# Shaping an antibody against a Carnobacteriaceae cysteine desulfurase

The surface this antibody covers is mostly helical, with an aromatic, oily patch beside a stretch rich in charged side chains. It belongs to a cysteine desulfurase from Carnobacteriaceae, and the sequence may represent just one domain. Every structure and outcome here is predicted, and none rests on a binding measurement.

Target: MAFETTASLVGSTEKYRLTPNVKKFTLRDNGFEETSSGNYQFIRPLDGSPENKQGIKLKIIVNKDLKTFKMSTTTSNGLRAVNIYTNENFKMSVDKFKFIMDGFIERGVMEKAE

Starting antibody Fv: VH: QVQLQQSGTELMRPGASVKISCKAFGYTSNSGSFNWMKQRPGQGLDWIGYIIEFLGSATNNRKFKGKATLTVDRSSSTAYMELSSLTSEDSAVYYCARSAGSDTAFAYWGQGTLVTVSA VL: DIVLTQSPTYLAVSLGQRATISCRASESLSDGDIELLHWYQQKPGQPPKLLIYRASNLQSGIPARFSGSGSRTDFTLTINPVETDDVATYYCQQYYNWPITFGSGTKLEIK

Modelled complex:
């Protein structure tokens, strides 16, 4: 998966872009952590269940250029991609993803793309 | 306009734990994060950490890792800080603060909570 | 950690004169054209009060006799003219990198 100016999760029609001129401090304020390569990483479980049978995580990586990013949903260890739109059992994960992205839009981190 | 109301003075013994609260009043579209600061008498300010309200995730200054635990209740717009294993070094006024926008300048401050730890 | 060095530690100024408070950062606080340095006033028994954000922007409700300037590592808070209500301790605070840090403070007095 490559860094792009717009991104969507596999199985989704909703595309997002970073807010133009987003700053490092904006990302850090919103739960992103700087990686050793200078990128910014946001990782969040997408279900609230303590059992977490499927262990779905949202991973968003913003390139150090602050213009391109990528995002995916994975297993709990981060090694395998999961398509959360293939199965109605993932509805809570989809709902939480949308809640998170709506928060980022409200706080000026991201925008919806066309 | 946001107002922050903190819980009252705490008189504590060494080794105990204390949980102080910060409740936000007023409505703003940018209800970003609660920040916590420590100030010992006659001294400057130390940033303890912050918690992002809509995510419930916290980041602590490594200086306070293991000392301070930050939580938030989104339904009541109340942030909490728990200080564990109290010592006399923890005696201070503790402030919560929020920004007015995305720029992290702290425009809104609670009134402070005095914690005193004595044998 | 970014160290903010304020000078002077204590400042005595005659009523109606200019007060100048310096804050020097151990590394640049610039993110593009934005300076991530803020100024606060604190009176005894009160929480800090935001005066200036992003080096030079006056916070709503703060008198125009407060101003800020500077870039990168060197920043200045200016109070002109100084009034009796300005007796307080002043702090700079950086947001460039975690942990967030504050200067050690400058106590302003009327002489």
């Amino acid at each position: 998966m490559a860094f792009e100016t717009t991104a969507s999760l596999v199985g989704s029609t909703e595309k997002y872009r970073l807010t133009p001129n987003v700053k490092k401090f904006t990302l850090r304020d919103n739960g992103f952590e700087e990686t050793s390569s200078g990128n910014y990483q946001f990782i969040r479980p997408l279900d609230g269940s303590p059992e977490n049978k499927q262990g779905i995580k949202l991973k968003i990586i913003v390139n150090k250029d602050l213009k391109t990013f990528k995002m995916s949903t994975t297993t709990s260890n981060g090694l395998r991609a999961v398509n959360i739109y293939t199965n109605e059992n993932f509805k809570m994960s989809v709902d939480k993803f949308k809640f998170i992205m709506d928060g980022f839009i409200e706080r000026g981190v991201m925008e919806k793309a066309e | 306009q946001v107002q922050l109301q903190q819980s009252g003075t705490e008189l504590m013994r060494p080794g105990a734990s204390v949980k102080i609260s910060c409740k936000a009043f007023g409505y703003t579209s940018n209800s970003g994060s609660f920040n916590w600061m420590k100030q010992r008498p006659g001294q400057g300010l130390d940033w303890i950490g912050y918690i992002i309200e809509f995510l419930g995730s916290a980041t602590n200054n490594r200086k306070f890792k293991g000392k301070a635990t930050l939580t938030v209740d989104r339904s009541s717009s109340t942030a909490y800080m728990e200080l564990s294993s109290l010592t006399s070094e923890d005696s201070a006024v503790y402030y919560c603060a929020r920004s007015a926008g995305s720029d992290t300048a702290f425009a809104y401050w609670g009134q402070g909570t005095l914690v005193t730890v004595s044998a | 950690d970014i160290v903010l060095t304020q000078s002077p530690t204590y400042l005595a100024v005659s009523l109606g004169q200019r007060a100048t408070i310096s804050c020097r950062a151990s590394e640049s606080l610039s993110d593009g054209d934005i300076e991530l340095l803020h100024w606060y006033q604190q009176k005894p028994g009160q929480p800090p009060k935001l005066l200036i954000y992003r080096a030079s922007n006056l916070q709503s409700g703060i008198p125009a006799r407060f101003s800020g300037s500077g870039s990168r590592t060197d920043f200045t808070l200016t109070i002109n003219p100084v009034e009796t209500d300005d007796v307080a301790t002043y702090y700079c605070q950086q947001y460039y990198n975690w942990p967030i840090t504050f200067g050690s403070g400058t106590k302003l007095e009327i002489k």

Numbering runs sequentially along each chain. Antibody residues are marked heavy or light, and all others belong to the target.

At the start, heavy F54 rests against F99, I100, G103, F104 and R107, while heavy L55 lies against the strand residues F42 and R44. The light chain covers K23, F25, R28 and D29. Each step is compared with the parent sequence, the best design so far.

## 1. Heavy F54->R and heavy S57->T

What happens when CDR-H2 takes heavy F54->R and heavy S57->T? The design ranks far lower, and no reliable pose emerges. In the parent sequence, the phenylalanine covers the patch around F99 and the serine hydrogen-bonds to R44. Arginine plausibly suits neither that oily surface nor the positive R107 beside it, though the threonine may share the blame.

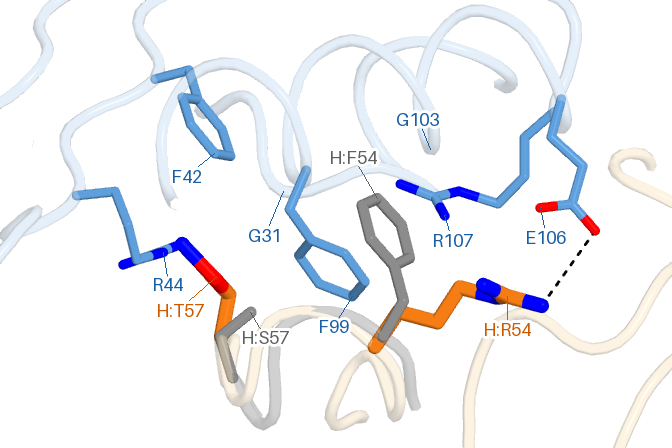
Heavy F54->R and heavy S57->T near R44, F99 and R107, with old side chains gray, new ones orange and target residues blue. Dashes in these pictures mark polar contacts in a single prediction; the text goes by what most predictions agree on, which may be fewer bonds.

## 2. Heavy S29->I and heavy I52->M

How does the antibody take to heavy S29->I in CDR-H1 with heavy I52->M in CDR-H2? It ranks lower, and its placement becomes uncertain. The serine only grazes E106, while the original isoleucine sits against target N30. Either a bulkier loop residue or a longer, floppier contact could be responsible.

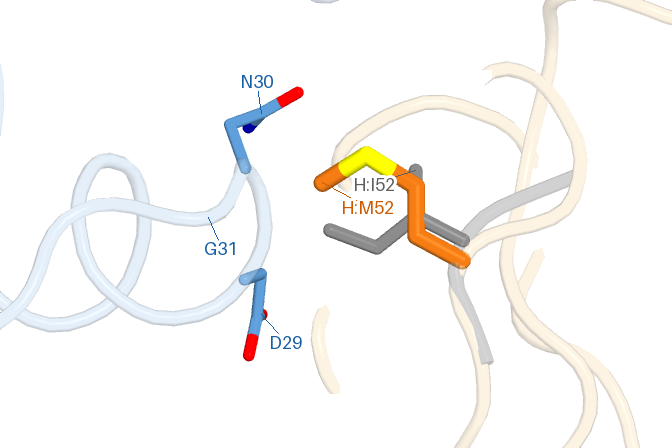
Heavy I52->M beside target D29, N30 and G31.

## 3. Light D31->G and light Y96->F

Where do light D31->G in CDR-L1 and light Y96->F in CDR-L3 lead? The result ranks far lower, with no dependable pose. The aspartate skims K23, K24 and F25, and the tyrosine bonds to R28 through its backbone, which phenylalanine also has. That points tentatively to glycine, which removes a negative charge near the lysines and may loosen the loop.

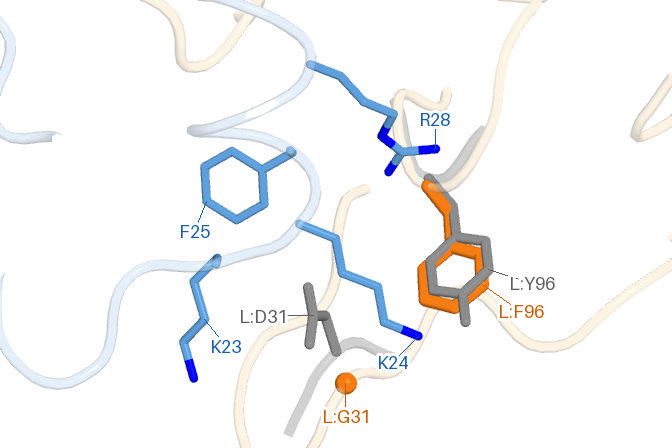
Light D31->G and light Y96->F near K23, K24, F25 and R28, with the variant laid onto the earlier pose.

## 4. Light D33->E and light Y96->L

What about light D33->E in CDR-L1 with light Y96->L? This pair ranks higher and becomes the parent sequence. Where aspartate hardly reached K23, the longer glutamate forms a salt bridge, and leucine keeps the backbone bond to R28.

Light D31 also pairs with K23 as light I34 loses touch with it, and heavy S31 gains a hydrogen bond to E106. Better charge pairing is a likely contributor, although neither mutation is tested alone.

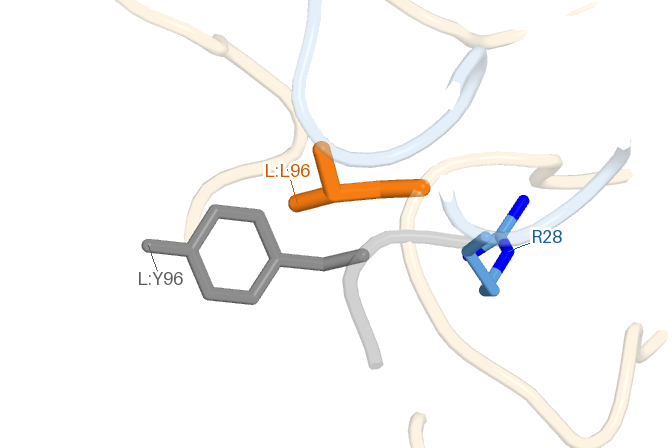
Light Y96->L next to target R28.

## 5. Heavy S29->K and heavy F54->I

How do heavy S29->K and heavy F54->I fare? They rank far lower, and the model cannot place the antibody with confidence. The serine, which now hydrogen-bonds to E106, is gone, as is the ring against F99 and F104. Isoleucine is oily too, but may be too compact to cover the same surface.

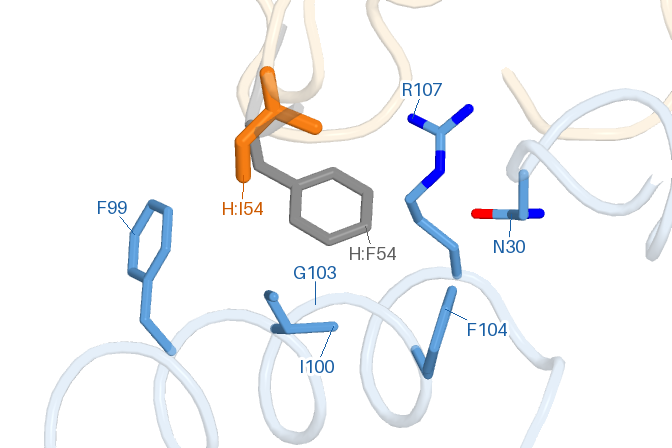
Heavy F54->I among target F99, I100, G103, F104 and R107.

## 6. Light D31->E and light Y95->H

What follows from light D31->E with light Y95->H in CDR-L3? The design ranks higher, and both mutations are carried forward. Glutamate trades the salt bridge to K23 for hydrogen bonds to the backbone of K24 and F25, and lies along K23 through F25. Its extra reach may let it meet the start of that helix, where backbone amides often welcome an acid.

Histidine packs less against D29 but preserves the hydrogen bonds to R28 and D29, and light I34 regains K23.

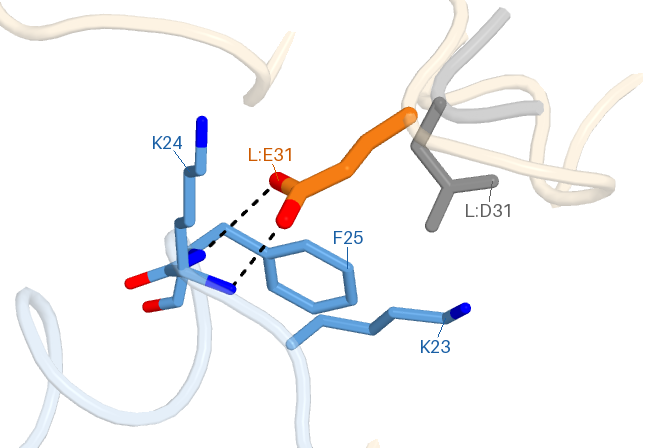
Light D31->E alongside target K23, K24 and F25.

## 7. Heavy F54->L and light N97->D

And if heavy F54->L is joined by light N97->D in CDR-L3? The variant ranks far lower. Aspartate turns a glancing contact with R28 into a salt bridge, but leucine keeps only F99 from the patch that phenylalanine covered.

Heavy Y50 gains a bond to R28, light H95 loses its own, and heavy S31 stops packing against E106. The uncovered patch probably costs more than the new charge pair repays.

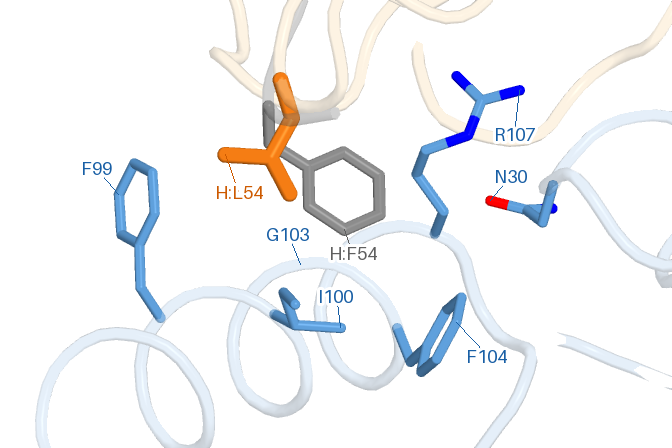
Heavy F54->L facing target F99, I100, G103, F104 and R107.

## 8. Heavy I52->L and light W98->Y

What comes of heavy I52->L with light W98->Y in CDR-L3? The combination ranks higher, giving a new parent sequence. Leucine sits against target N30 as isoleucine did. Tyrosine keeps a ring against R28 and adds a hydrogen bond to D29. Its hydroxyl offers the clearer explanation, but leucine's shape may help too.

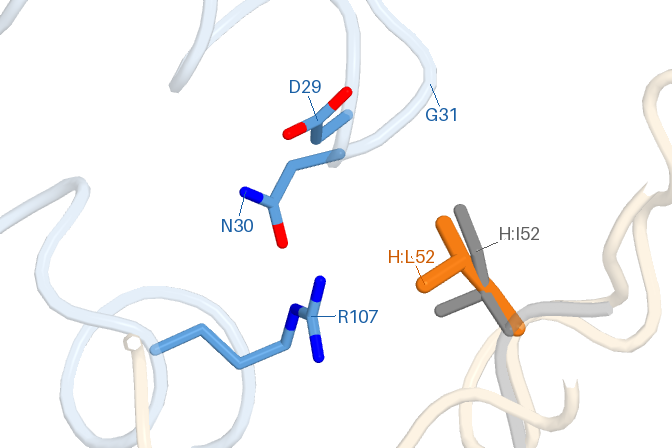
Heavy I52->L near target D29, N30, G31 and R107.

## 9. Heavy S31->A and heavy S102->I

What is the effect of heavy S31->A in CDR-H1 and heavy S102->I in CDR-H3? The ranking is about the same, so the parent sequence stays. Alanine loses the hydrogen bond to E106 but retains the packing and the backbone bond to R107. Isoleucine leans on R107 just as serine did. Neither hydroxyl appears essential.

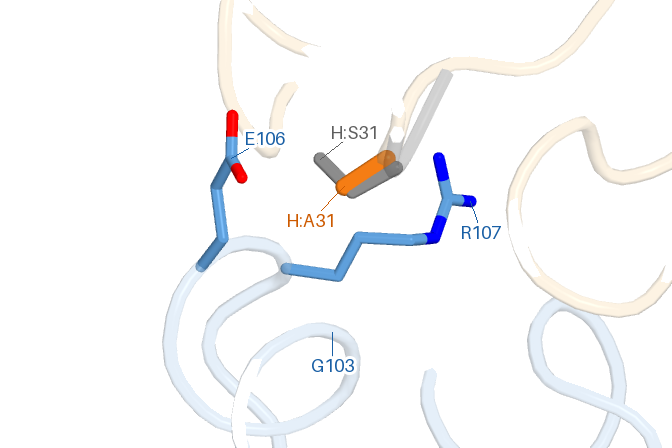
Heavy S31->A beside target G103, E106 and R107.

## 10. Heavy L55->I and light N97->R

Do heavy L55->I and light N97->R move the ranking? Hardly, and neither is kept. Isoleucine loses leucine's contact with I100 but still lies against F42 and R44, with the backbone bond to R44 intact. Arginine, like asparagine, only brushes R28, which may be why its like charge is tolerated.

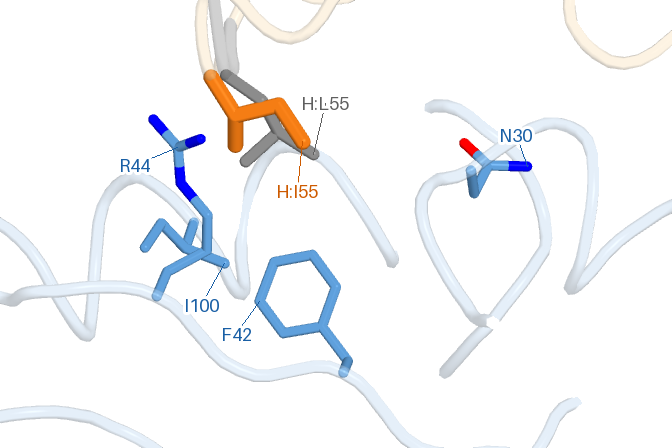
Heavy L55->I near target F42, R44 and I100.

## 11. Heavy S31->R and heavy L52->V

How does heavy S31->R work out alongside heavy L52->V? This design ranks lower. Arginine replaces serine's hydrogen bond to E106 with a salt bridge, but no longer packs against R107. The shorter valine leaves target N30 and scarcely reaches D29 and R107, while light H95 loses its bond to R28. Once again, lost contacts seem to outweigh a new salt bridge.

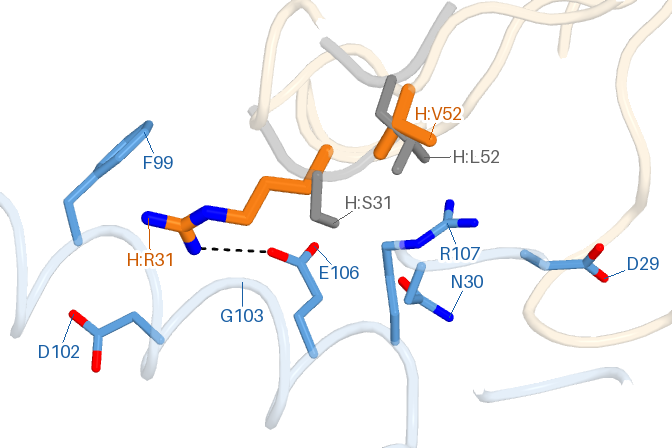
Heavy S31->R and heavy L52->V near target D29, N30, E106 and R107.

## 12. Heavy S29->N and light E31->V

What do heavy S29->N and light E31->V bring? The design ranks far lower and lacks a trustworthy pose. The serine makes only slight contact with E106, whereas the glutamate bonds to the backbone of K24 and F25, which a valine side chain cannot do. That is a plausible cause, though every pair that alters heavy S29 has also ranked lower.

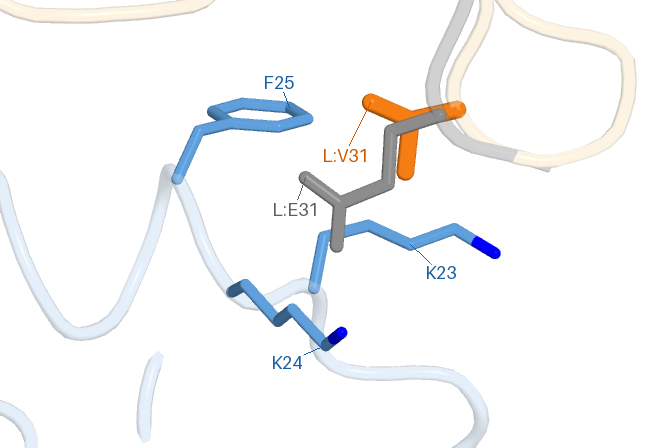
Light E31->V near K23, K24 and F25, with the variant superimposed on the earlier pose.

## 13. Heavy S31->Q and heavy Y50->H

Where does heavy S31->Q with heavy Y50->H in CDR-H2 land? It ranks about level with the parent sequence, which stays. Glutamine gives up the hydrogen bond to E106 and adds packing against G103. Histidine loses tyrosine's bonds to the backbone of R28 and D29, and only grazes D29. The contacts do not explain why these losses cost so little.

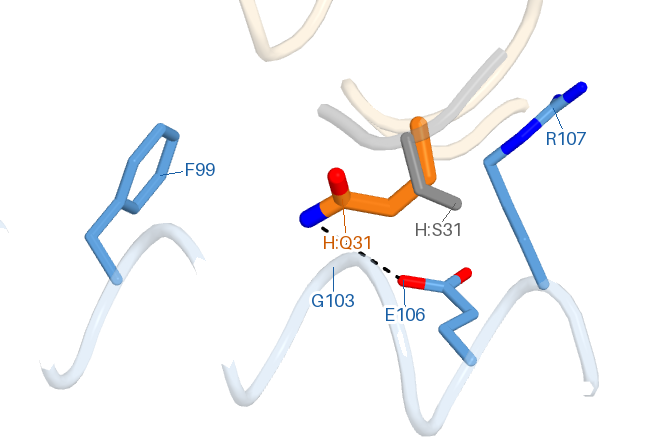
Heavy S31->Q near target F99, G103, E106 and R107.

## 14. Heavy N30->L and heavy F54->W

What changes with heavy N30->L in CDR-H1 and heavy F54->W? The rank is essentially unchanged, and the pair is set aside. Leucine keeps asparagine's contact with F99 and adds packing and a backbone bond to E106. Tryptophan covers most of phenylalanine's patch, reaches target N30, and swaps packing against I100 for a bond to its backbone. A broad aromatic face seems to be what this spot needs.

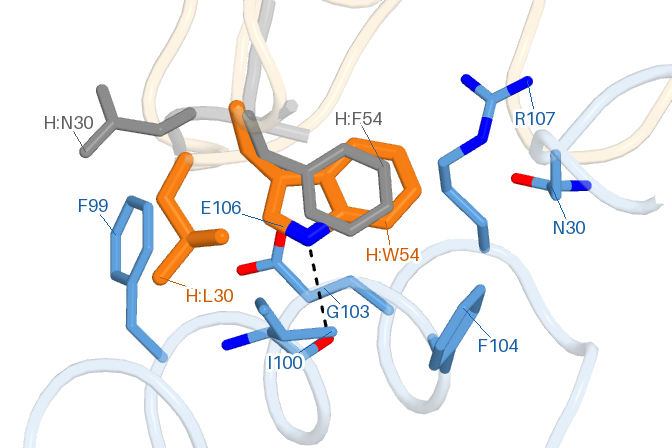
Heavy F54->W and heavy N30->L against target F99, I100, F104, E106 and R107.

## 15. Heavy S31->Y and light I34->Y

What do two tyrosines do, heavy S31->Y and light I34->Y in CDR-L1? The design ranks much as before and is not adopted. The heavy tyrosine loses serine's bond to E106 but spreads onto F99, D102 and G103. The light one touches K23 and F25 as isoleucine did, and light H95 packs against D29. Extra contact evidently need not lift a design.

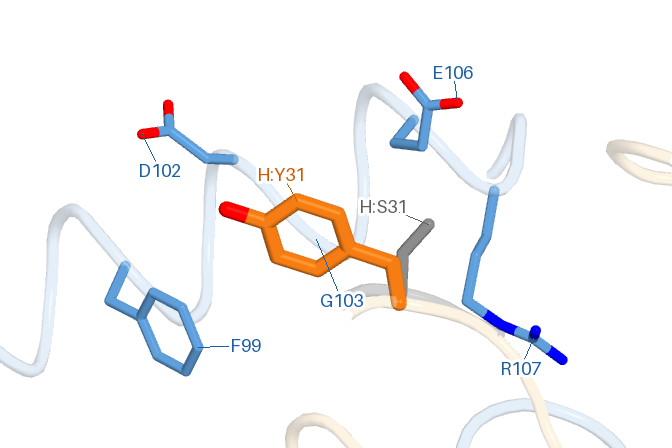
Heavy S31->Y along target F99, D102, G103, E106 and R107.

## 16. Heavy S31->A and heavy T104->I

How does heavy S31->A behave with heavy T104->I in CDR-H3? The two rank on a par with the parent sequence, which is retained. Alanine again loses the bond to E106 and keeps the backbone bond to R107, this time also touching G103. Isoleucine meets F25 as threonine did, with no evident benefit from being oilier.

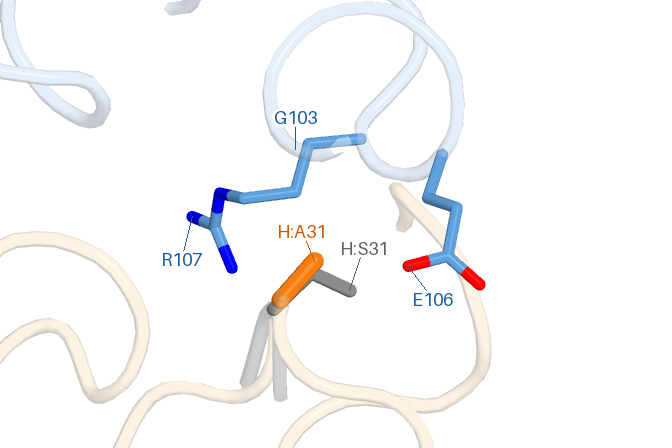
Heavy S31->A next to target G103, E106 and R107.

## 17. Light E31->I and light H95->A

What is the result of light E31->I with light H95->A? The variant ranks far lower, with no settled pose. Isoleucine cannot make glutamate's bonds to K24 and F25, and alanine cannot make histidine's bond to D29. Either loss could matter, but every design lacking an acid at light 31 has fallen sharply.

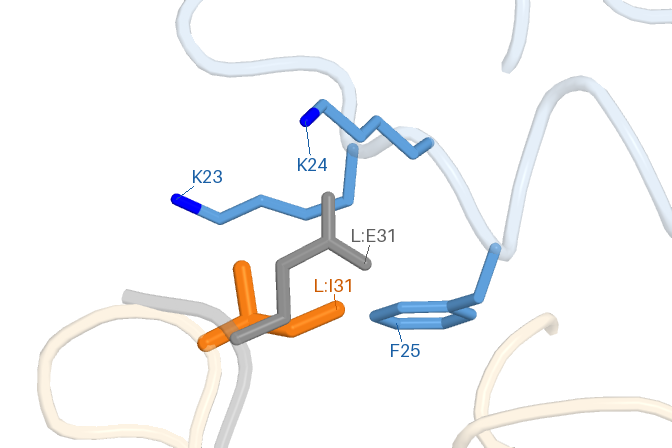
Light E31->I near K23, K24 and F25, with the variant placed on the earlier pose.

## The best design and what the target wants

The design from step 8 is the best overall, ranking far higher than the start with a confidently predicted interface. It carries heavy I52->L and light D31->E, D33->E, Y95->H, Y96->L and W98->Y.

Final sequence: VH: QVQLQQSGTELMRPGASVKISCKAFGYTSNSGSFNWMKQRPGQGLDWIGYILEFLGSATNNRKFKGKATLTVDRSSSTAYMELSSLTSEDSAVYYCARSAGSDTAFAYWGQGTLVTVSA VL: DIVLTQSPTYLAVSLGQRATISCRASESLSEGEIELLHWYQQKPGQPPKLLIYRASNLQSGIPARFSGSGSRTDFTLTINPVETDDVATYYCQQHLNYPITFGSGTKLEIK

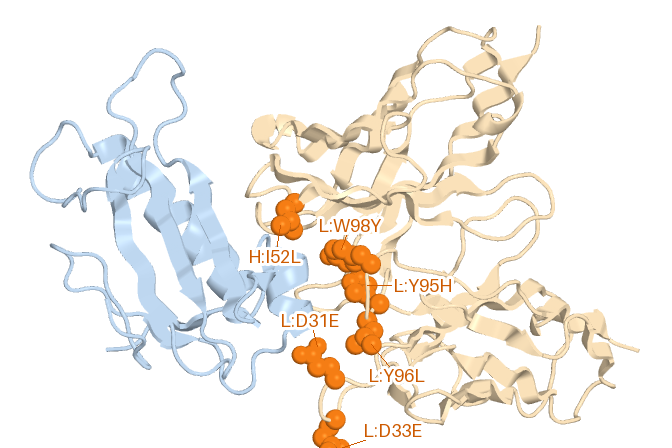
The whole final complex, with the target pale blue, the antibody pale orange and side chains that differ from the start as orange spheres.

Since the mutations come in pairs, these lessons are inferences. The predictions favor an aromatic ring, phenylalanine or tryptophan, at heavy 54 over the F99 to R107 patch. Beside it they favor leucine at heavy 52 against target N30, and leucine or isoleucine at heavy 55 against F42 and R44.

On the light chain, they favor an acid at position 31, preferably glutamate, reaching the backbone of K24 and F25. Light H95 and light Y98 supply hydrogen bonds to D29, while light 96 holds R28 through its backbone and needs no ring. The salt bridge from light E33 is not among the final contacts, so its lasting value is uncertain.

Heavy 31 accepts small or large neutral side chains while its backbone holds R107. The predictions argue against aliphatic or charged residues at heavy 54, removing the acid at light 31, methionine or valine at heavy 52 and, less clearly, replacing heavy S29. Above all, they favor keeping existing packing over trading it for a salt bridge.